# Fitting a minibinder to the loops of General stress protein 69

How can a small helical protein grip a surface made almost entirely of loops? This site on General stress protein 69 mixes greasy side chains with polar groups and exposed backbone. A binder has to cover the former without stranding the latter away from water.

Target: MQKRPLGRTGIEVSALCLGSMTWGSQNTPAEGHAQIDRALERGVNFIDTAEMYPTTPISAETTGRTEEIIGDWIKASGRRADVILATKHSGKGFQHARDGAPITAGSIPQAIEGSLRRLKTDHIDLYQFHWPNRGSYMFRQNWAFDPSAQNRAETIAHMEETLEALQREVARGTIRAFGLSNESAWGMAQWLRLAEAGHGPRAATLQNEYSLLCRLYDTDLAELSVNEDVGLLAFSPLAAGLLSGKYQHGALPTGSRMAINGDLGGRKTPRAFEAVAAYHDVAQKHGLDPVQLALAWCLTRPFLASAIFGATDMNQLDLALGAADITLAPEVLSDLDATHKAHPMPF

Starting binder, 92 residues: DDDDDDDEKVQVYQIIVSELLINYFVSGNENPEKLFEQIREAFYDVFPDFADDDDIPEEIEEILEEYLKDPDADPFEFVDEINEFLDEALKR

The predicted pose of the binder on its target:
Amino acid sequence: MQKRPLGRTGIEVSALCLGSMTWGSQNTPAEGHAQIDRALERGVNFIDTAEMYPTTPISAETTGRTEEIIGDWIKASGRRADVILATKHSGKGFQHARDGAPITAGSIPQAIEGSLRRLKTDHIDLYQFHWPNRGSYMFRQNWAFDPSAQNRAETIAHMEETLEALQREVARGTIRAFGLSNESAWGMAQWLRLAEAGHGPRAATLQNEYSLLCRLYDTDLAELSVNEDVGLLAFSPLAAGLLSGKYQHGALPTGSRMAINGDLGGRKTPRAFEAVAAYHDVAQKHGLDPVQLALAWCLTRPFLASAIFGATDMNQLDLALGAADITLAPEVLSDLDATHKAHPMPF
Amino acid sequence: DDDDDDDEKVQVYQIIVSELLINYFVSGNENPEKLFEQIREAFYDVFPDFADDDDIPEEIEEILEEYLKDPDADPFEFVDEINEFLDEALKR
């Protein structure tokens, strides 16, 4: 398992990161613990969670349960030192955390304390803001994104305030590093500029959606990542399972409700099924598993720190972990590039 | 076995609705019209045998609207109430 630097922090992470979003709903504690143990055996040292998890589905009764499951593993195994642990502060609107309040200087120490209690540890290696208070173009909002109502002065004041609160937590030793999630290139540039001005810790990472089917990161954010040493933490590198091909056998007539968006966060489109078929043709041409192809491709990106993958069972987990052993030949990369040009942004 | 299939479909719908609610709040968009359309479309995608039933998705939209317009309500509790609502509505 390749290790990669997490920005300028001196923290080294595995190129694959274990996601935990299903633990406490679709997966039992025992299943989550088995995934951690197997991932460690294969050289993964990086776990991503959030205070709002699980989200499959969201329930008041299960909010925070994923962090508790990880905390139970930490206490039972005594292996806290073997993992780099990332979690997140929920953004505005998530009612089960602080009545849906936005991220503030006051909320940061409270959210960290809650996460430390559930995780049964005295520190978090990477602390992330899950989404910006001002909103985001992520989750298919890019098709109709209108930032014209944003208020720059309010955004900058929020960033200064929260960076100063984060700096106090770094000084207390409760967090080691800071990152963003669901941010834009403009937002990241402001977080970095304000950190350089002395307001707080420099963002080490940006966790955004990235896959063969979702390339919003490929231009301005890629440039920012390379020039600023901000590592991408790719989420949904399999496009919520779409790139596995498991939905292709259930292909429905054009225009049917089952063929249209809904159960993959707006990713199930006729164009997406065409794109998946084309990527599967590349995998077949080169004798590669399509899941491993999609993950291994993410690992070739120069701006990627880690690809966060989730699994509902051990077979899916083992398949994904095998992607780390794959080196993609130039011919494969050329075919993937041609496929992307033929099927740009299918969702 | 049929009950297991219905339970799996309700869970799938709950997962989709959870994601749609997260997306709505992540966007910062205060107009829920698109969210209501997505929730209705997701219902028909998951429960195609009810394609001609406008009453069930209209009730779902009304419940969610009450959650969204009440500043003291928790719209994510809506996901739990859908489970109880659908357990009754789909089996009647």
């Amino acid at each position: 398992m390749q290790k990669r630097p997490l920005g300028r922090t001196g923290i080294e992470v595995s190129a694959l990161c274990l996601g935990s979003m299903t633990w406490g709903s679709q997966n039992t504690p025992a299943e989550g613990h088995a995934q951690i143990d197997r991932a460690l055996e294969r050289g993964v040292n990086f776990i991503d969670t959030a205070e709002m998890y699980p989200t499959t589905p969201i329930s008041a009764e299960t909010t925070g349960r994923t962090e508790e499951i990880i905390g139970d593993w930490i206490k039972a195994s005594g292996r806290r030192a073997d993992v780099i642990l990332a979690t997140k502060h929920s953004g505005k609107g998530f009612q089960h955390a602080r009545d849906g309040a936005p991220i503030t200087a006051g909320s940061i120490p409270q959210a960290i304390e809650g996460s430390l209690r559930r995780l049964k540890t005295d520190h978090i290696d990477l602390y992330q803001f899950h989404w910006p208070n001002r909103g985001s173009y992520m989750f298919r909002q890019n098709w109709a994104f209108d930032p014209s109502a944003q208020n720059r002065a309010e955004t900058i004041a929020h960033m200064e305030e929260t960076l100063e609160a984060l700096q106090r937590e770094v000084a207390r030793g409760t967090i080691r590093a800071f990152g963003l999630s669901n941010e834009s290139a403009w937002g990241m540039a402001q977080w970095l500029r304000l950190a350089e001005a002395g307001h707080g810790p420099r963002a080490a990472t940006l966790q955004n959606e990235y896959s063969l089917l979702c390339r919003l990161y490929d231009t301005d954010l890629a440039e920012l990542s390379v020039n600023e040493d901000v590592g991408l933490l790719a989420f949904s590198p399999l496009a919520a399972g779409l790139l596995s091909g498991k939905y292709q056998h259930g292909a429905l007539p054009t225009g049917s409700r089952m063929a249209i968006n809904g159960d993959l966060g707006g990713r199930k489109t006729p164009r997406a099924f065409e794109a998946v078929a084309a990527y599967h043709d590349v995998a077949q041409k080169h004798g590669l598993d399509p899941v491993q192809l999609a993950l291994a491709w993410c690992l070739t990106r120069p701006f990627l720190a880690s690809a966060i993958f989730g699994a509902t069972d051990m077979n899916q987990l083992d398949l994904a972990l095998g992607a780390a052993d794959i080196t993609l030949a130039p011919e494969v990369l050329s075919d993937l590039d041609a496929t992307h040009k033929a099927h740009p942004m299918p969702f | 076995d049929d009950d297991d299939d219905d339970d799996e479909k309700v869970q799938v719908y709950q997962i989709i609705v959870s994601e749609l609610l997260i997306n709505y709040f992540v966007s910062g968009n205060e107009n829920p019209e698109k969210l209501f359309e997505q929730i209705r479309e997701a219902f028909y995608d998951v429960f195609p045998d009810f394609a001609d039933d406008d009453d069930i998705p209209e009730e779902i939209e009304e419940i969610l609207e009450e959650y969204l317009k009440d500043p003291d309500a928790d719209p994510f509790e809506f996901v739990d109430e859908i489970n109880e609502f659908l357990d009754e509505a789909l089996k009647r």

All structures and binding effects here are computed predictions, not measurements. Each mutant is built on and compared with the current lead, initially the starting binder, which has no reliable bound position.

## I22->R

What does I22->R do to the strength of the complex? It is predicted to weaken it. A long, charged side chain replaces a greasy one in the binder's first helix. Neither version docks convincingly, so contacts cannot explain the drop, and the starting binder stays.

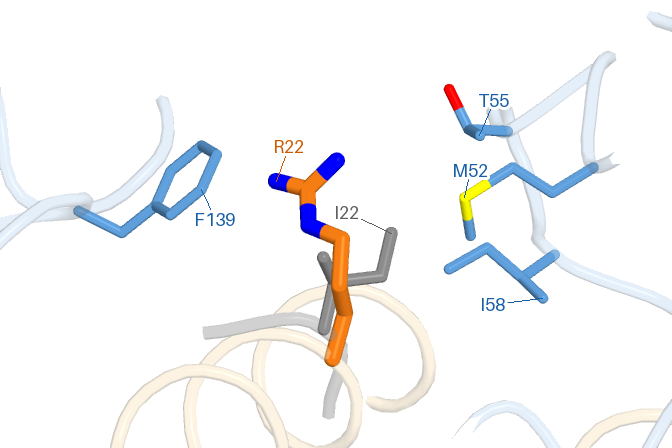
Binder I22->R near target M52, T55, I58 and F139, with the old side chain gray, the new one orange and target residues blue. Each close-up shows one of several predicted models, with close polar atoms joined by dashes; the text counts only contacts that most of the models share.

## I15->E, E19->D, F25->W and E41->K

Do I15->E, E19->D, F25->W and E41->K bring about stronger binding? No, predicted binding weakens. Three replacements lie in the first helix, and the fourth reverses a charge in the second. There is still no dependable pose to interpret, and none is kept.

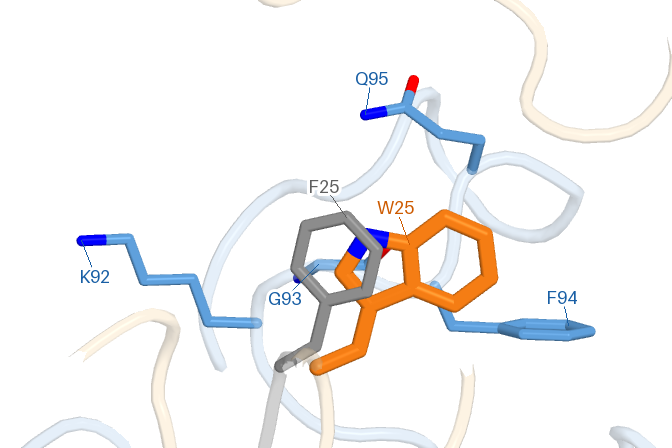
Binder F25->W with target K92, G93, F94 and Q95.

## I22->M, E30->K and N83->Y

Is the mutant with I22->M, E30->K and N83->Y an improvement? Yes, a large predicted one, and it becomes the current lead. A defined pose emerges, with binder M22 nestled against target M52, W131 and F139. In the following loop, K30 grazes target K92 and G93, while Y83 in the fifth helix rests on target P57. Flexible, nonpolar methionine plausibly suits that greasy cluster, but the three replacements share the credit.

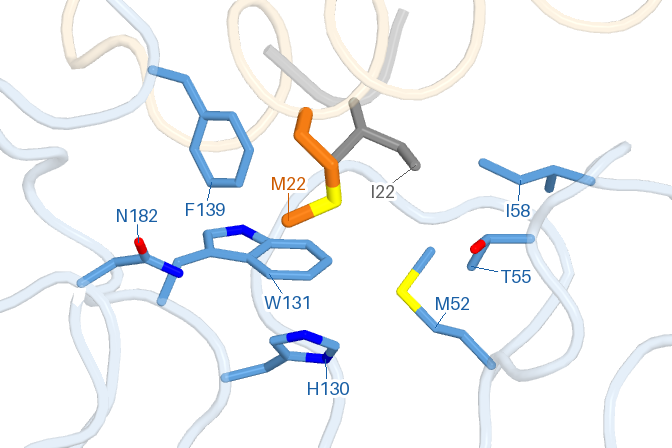
Binder I22->M with target residues including M52, W131 and F139.

## V46->L

What does V46->L do to the complex? It greatly weakens it in the model, so valine stays. Neither side chain at this second-helix position touches the target consistently, yet the binder shifts. Its V12 and I15 gain contacts, while M22 loses target F139 and F25 loses target F94. Leucine may disturb the binder's own packing and so move its binding face.

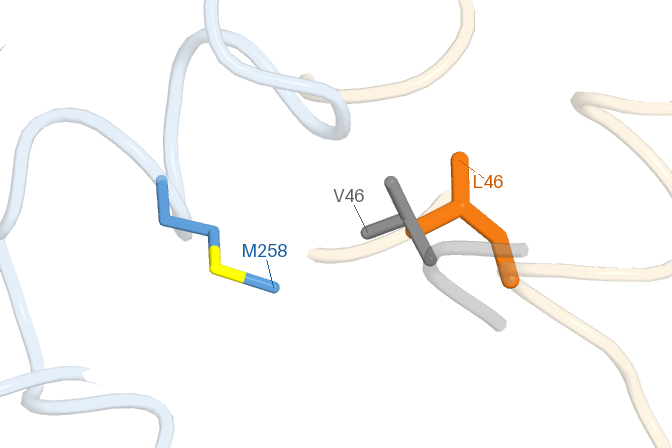
Binder V46->L with target M258.

## F25->M

Does F25->M bring about stronger binding than the current lead's? Yes, stronger binding is predicted, and this mutant takes over. Both side chains lie against target G93, F94 and W131, and both versions keep a backbone hydrogen bond to W131. Binder F76 even loses touch with target I58, so the contacts do not account for the gain. Methionine may simply mold to this patch better than a rigid ring.

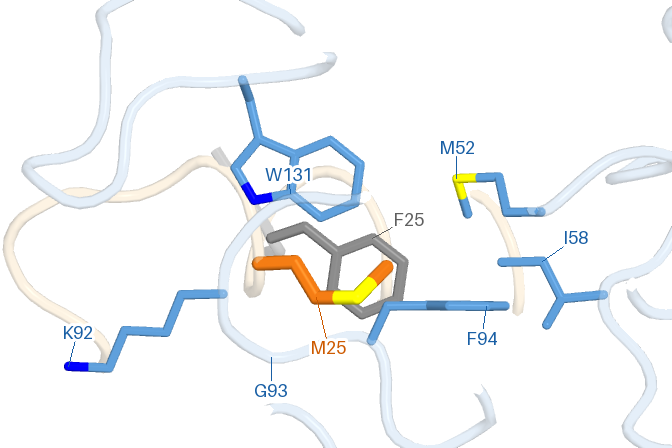
Binder F25->M with target residues including G93, F94 and W131.

## M22->K, M25->T, G28->A and F76->T

Is the mutant with M22->K, M25->T, G28->A and F76->T an improvement? No, it is a large predicted step backward and is dropped. Binder K22 keeps only target M52, losing I58, W131 and F139, while T25 keeps only target G93. In the fifth helix, T76 gives up target F94 and Q95 but hydrogen bonds to H96. The loop residue A28 adds packing and a backbone bond with target S136. The new bonds apparently cannot repay the lost hydrophobic cover.

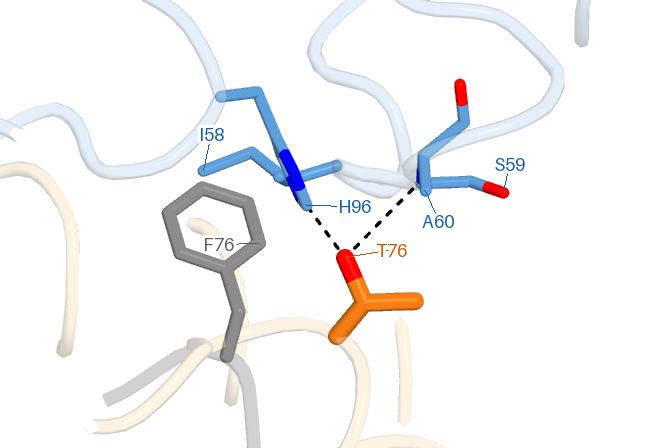
Binder F76->T with target I58, S59, A60 and H96, the old binder laid onto the new pose.

## I15->G, E19->D, S27->I and F76->I

What do I15->G, E19->D, S27->I and F76->I do to the complex? They weaken it sharply in the prediction and are discarded. Binder G15 loses isoleucine's contact with target T56, while D19 still meets target G265. Binder I27 settles on target Q141, and I76 trades target Q95 for I58, S59 and A60. Broader contact need not mean better fit, and glycine may loosen the first helix, though no single cause is isolated.

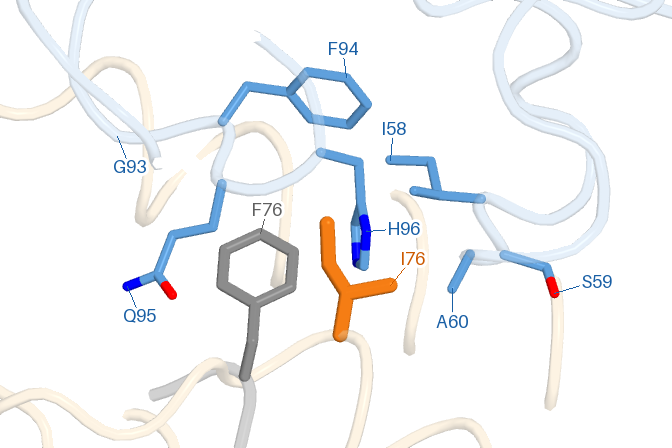
Binder F76->I with target residues including I58, F94, Q95 and H96.

## E19->Q

Does E19->Q bring about stronger binding? No, modelled binding weakens greatly, so glutamate stays. Binder E19 rests against target G265, whereas Q19 hydrogen bonds to the backbone of target T55. The pose moves, separating binder M22 from target F139 and M25 from target G93. With target R140 nearby, the lost negative charge may matter, or the new bond may pull the helix out of place.

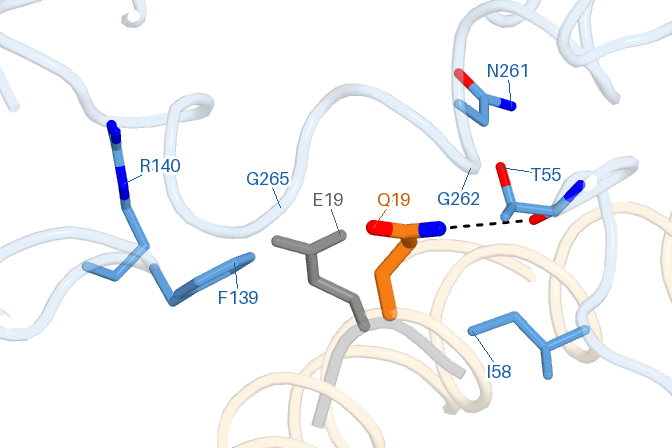
Binder E19->Q with target residues including T55, R140 and G265.

## V12->A, V26->E and F76->L

Is the mutant with V12->A, V26->E and F76->L an improvement? No, it is predicted to be far worse and is set aside. In the current lead, binder V12 touches target I260, V26 meets target W131, S136 and F139, and F76 covers target F94, Q95 and H96. The mutant has no trustworthy pose. Placing a charge beside aromatic rings could be costly, as could shrinking the other two side chains.

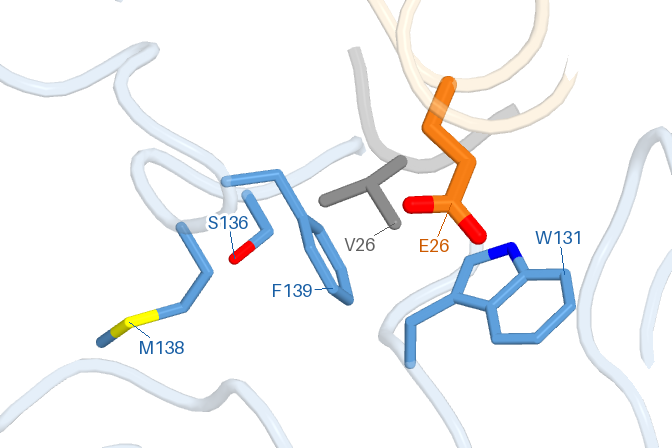
Binder V26->E with target W131, S136, M138 and F139.

## V12->Y, I15->K and M22->G

What do V12->Y, I15->K and M22->G do to the complex? They are expected to weaken it severely, and the current lead stands. Docking becomes uncertain. Glycine removes the side chain that spans target M52, I58, W131 and F139, a plausible cause. Added bulk by target I260 and a charge by target T56 may also contribute.

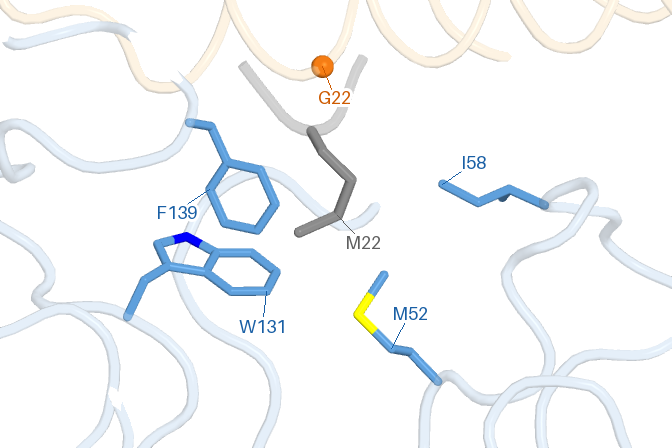
Binder M22->G with target M52, I58, W131 and F139, the mutant laid onto the earlier design's pose.

## N23->A, V26->I and P71->D

Do N23->A, V26->I and P71->D bring about stronger binding? No, computed binding falls steeply, and they are not kept. Binder A23 lacks asparagine's hydrogen bonds to target F139 and Q141. Binder I26 keeps the backbone bond to target S136 but no longer packs against it, and D71, in a loop, just brushes target Q95. Binder M25 also loses its bond to target W131. Which change does the harm is unresolved.

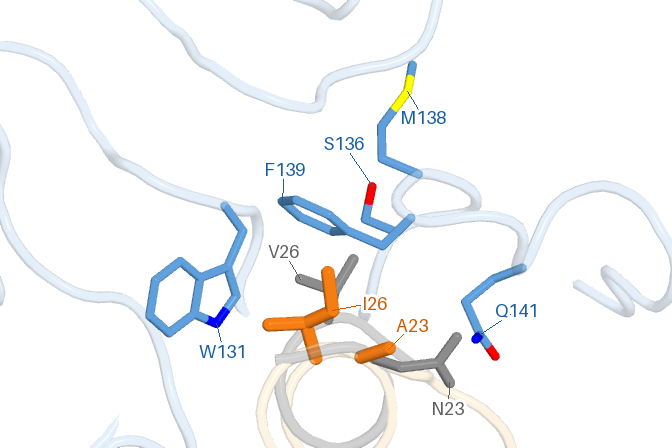
Binder V26->I and N23->A with target W131, S136, M138, F139 and Q141.

## M25->P

Is the M25->P mutant an improvement? No, it is a major predicted setback, so methionine remains. The hold on target G93, F94 and W131 gives way to an uncertain pose. Proline lacks both methionine's reach and a backbone amide hydrogen, so it probably distorts the helix while uncovering the patch.

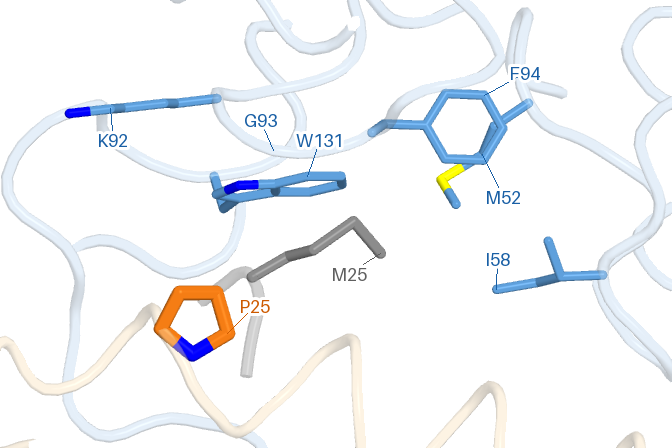
Binder M25->P with target residues including G93, F94 and W131, the mutant laid onto the earlier design's pose.

## Q11->M, E19->N and D74->E

What do Q11->M, E19->N and D74->E do to the complex? They greatly weaken it in the model and are left behind. Beforehand, binder Q11 has no lasting contact, E19 touches target G265, and the loop residue D74 touches target Q95. Afterward, no clear pose remains. Losing glutamate at 19 is a reasonable suspect, given E19->Q, but is not isolated here.

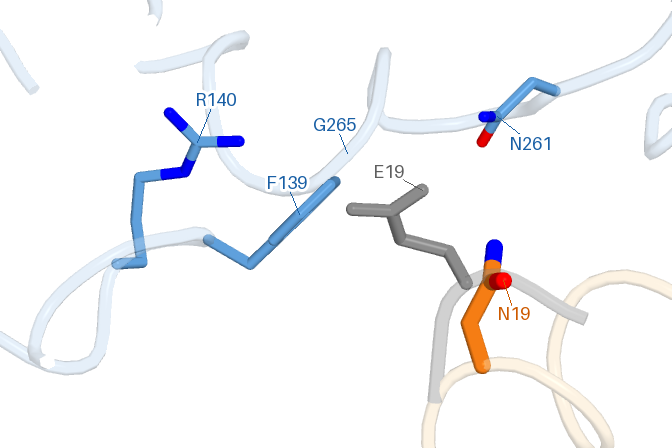
Binder E19->N with target F139, R140, N261 and G265, the mutant laid onto the earlier design's pose.

## E8->R, Q11->L, N23->G and D52->E

Do E8->R, Q11->L, N23->G and D52->E bring about stronger binding? Yes, predicted binding strengthens, and all four enter the current lead. Binder L11 reaches target Q26 and P57, where glutamine made no regular contact. Binder G23 gives up asparagine's hydrogen bonds, showing they are dispensable here, and S27 now leans on target Q141. Binder positions 8 and 52 stay out of steady contact. Leucine's nonpolar packing may help, though the gain belongs to the set.

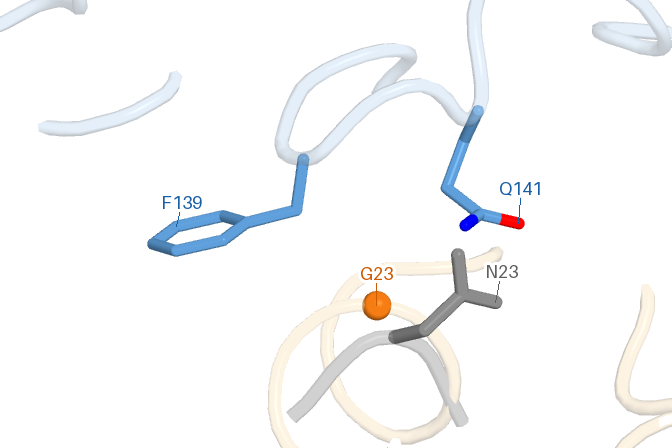
Binder N23->G with target F139 and Q141.

## V26->G

Is the V26->G mutant an improvement? No, it is predicted to be on par, and valine is retained. Glycine surrenders packing against target W131, S136, M138 and F139 but preserves the backbone bond with S136. Binder L11 and I15 meanwhile pick up target I260. The backbone may matter more than the side chain here, or the new contacts may compensate.

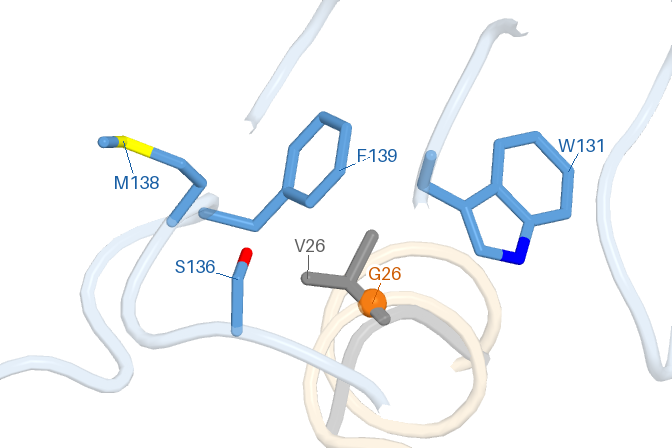
Binder V26->G with target W131, S136, M138 and F139.

## G23->A, S27->L, G28->L and D74->L

What do G23->A, S27->L, G28->L and D74->L do to the complex? They weaken it greatly in the prediction and are rejected. Binder positions 23, 27 and 74 keep the same partners, while L28 presses on target G135, F145, P147 and Q150, and the pose shifts. The loop after the binder's first helix may need small residues to sit properly.

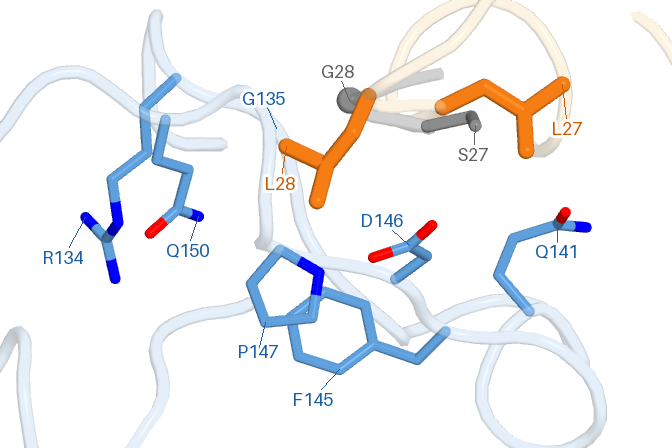
Binder G28->L and S27->L with target residues including G135, Q141, F145 and P147.

## What does this target want from a binder?

The best design carries E8->R, Q11->L, I22->M, N23->G, F25->M, E30->K, D52->E and N83->Y. Its interface is confidently modelled, and its predicted binding is far better than the starting binder's.

Final binder: DDDDDDDRKVLVYQIIVSELLMGYMVSGNKNPEKLFEQIREAFYDVFPDFAEDDDIPEEIEEILEEYLKDPDADPFEFVDEIYEFLDEALKR

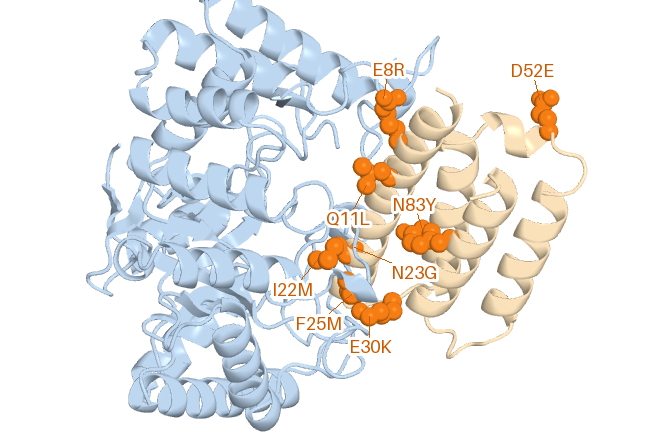
The whole final complex, with the target pale blue, the binder pale orange and side chains that differ from the start as orange spheres.

The predictions favor a first helix presenting flexible, nonpolar side chains: M22 against target M52, I58, W131 and F139, and M25 against target G93, F94 and W131. Binder L11, I15 and I16 extend that face, and F76 adds an aromatic contact with target F94, Q95 and H96.

They also favor well-placed polar links. Binder E19 forms a salt bridge with target R140 in the final design, while S18 and N29 hydrogen bond to the backbone of target I58 and D146. Binder position 26 pairs its backbone with target S136 and accepts valine or glycine.

They disfavor glutamine at binder position 19, proline at 25 and leucine at 46, even though 46 makes no steady target contact. Positive charge at 22 also fares poorly. More tentatively, because those replacements come in groups, the predictions argue against charge at 26 and bulk at 27 and 28.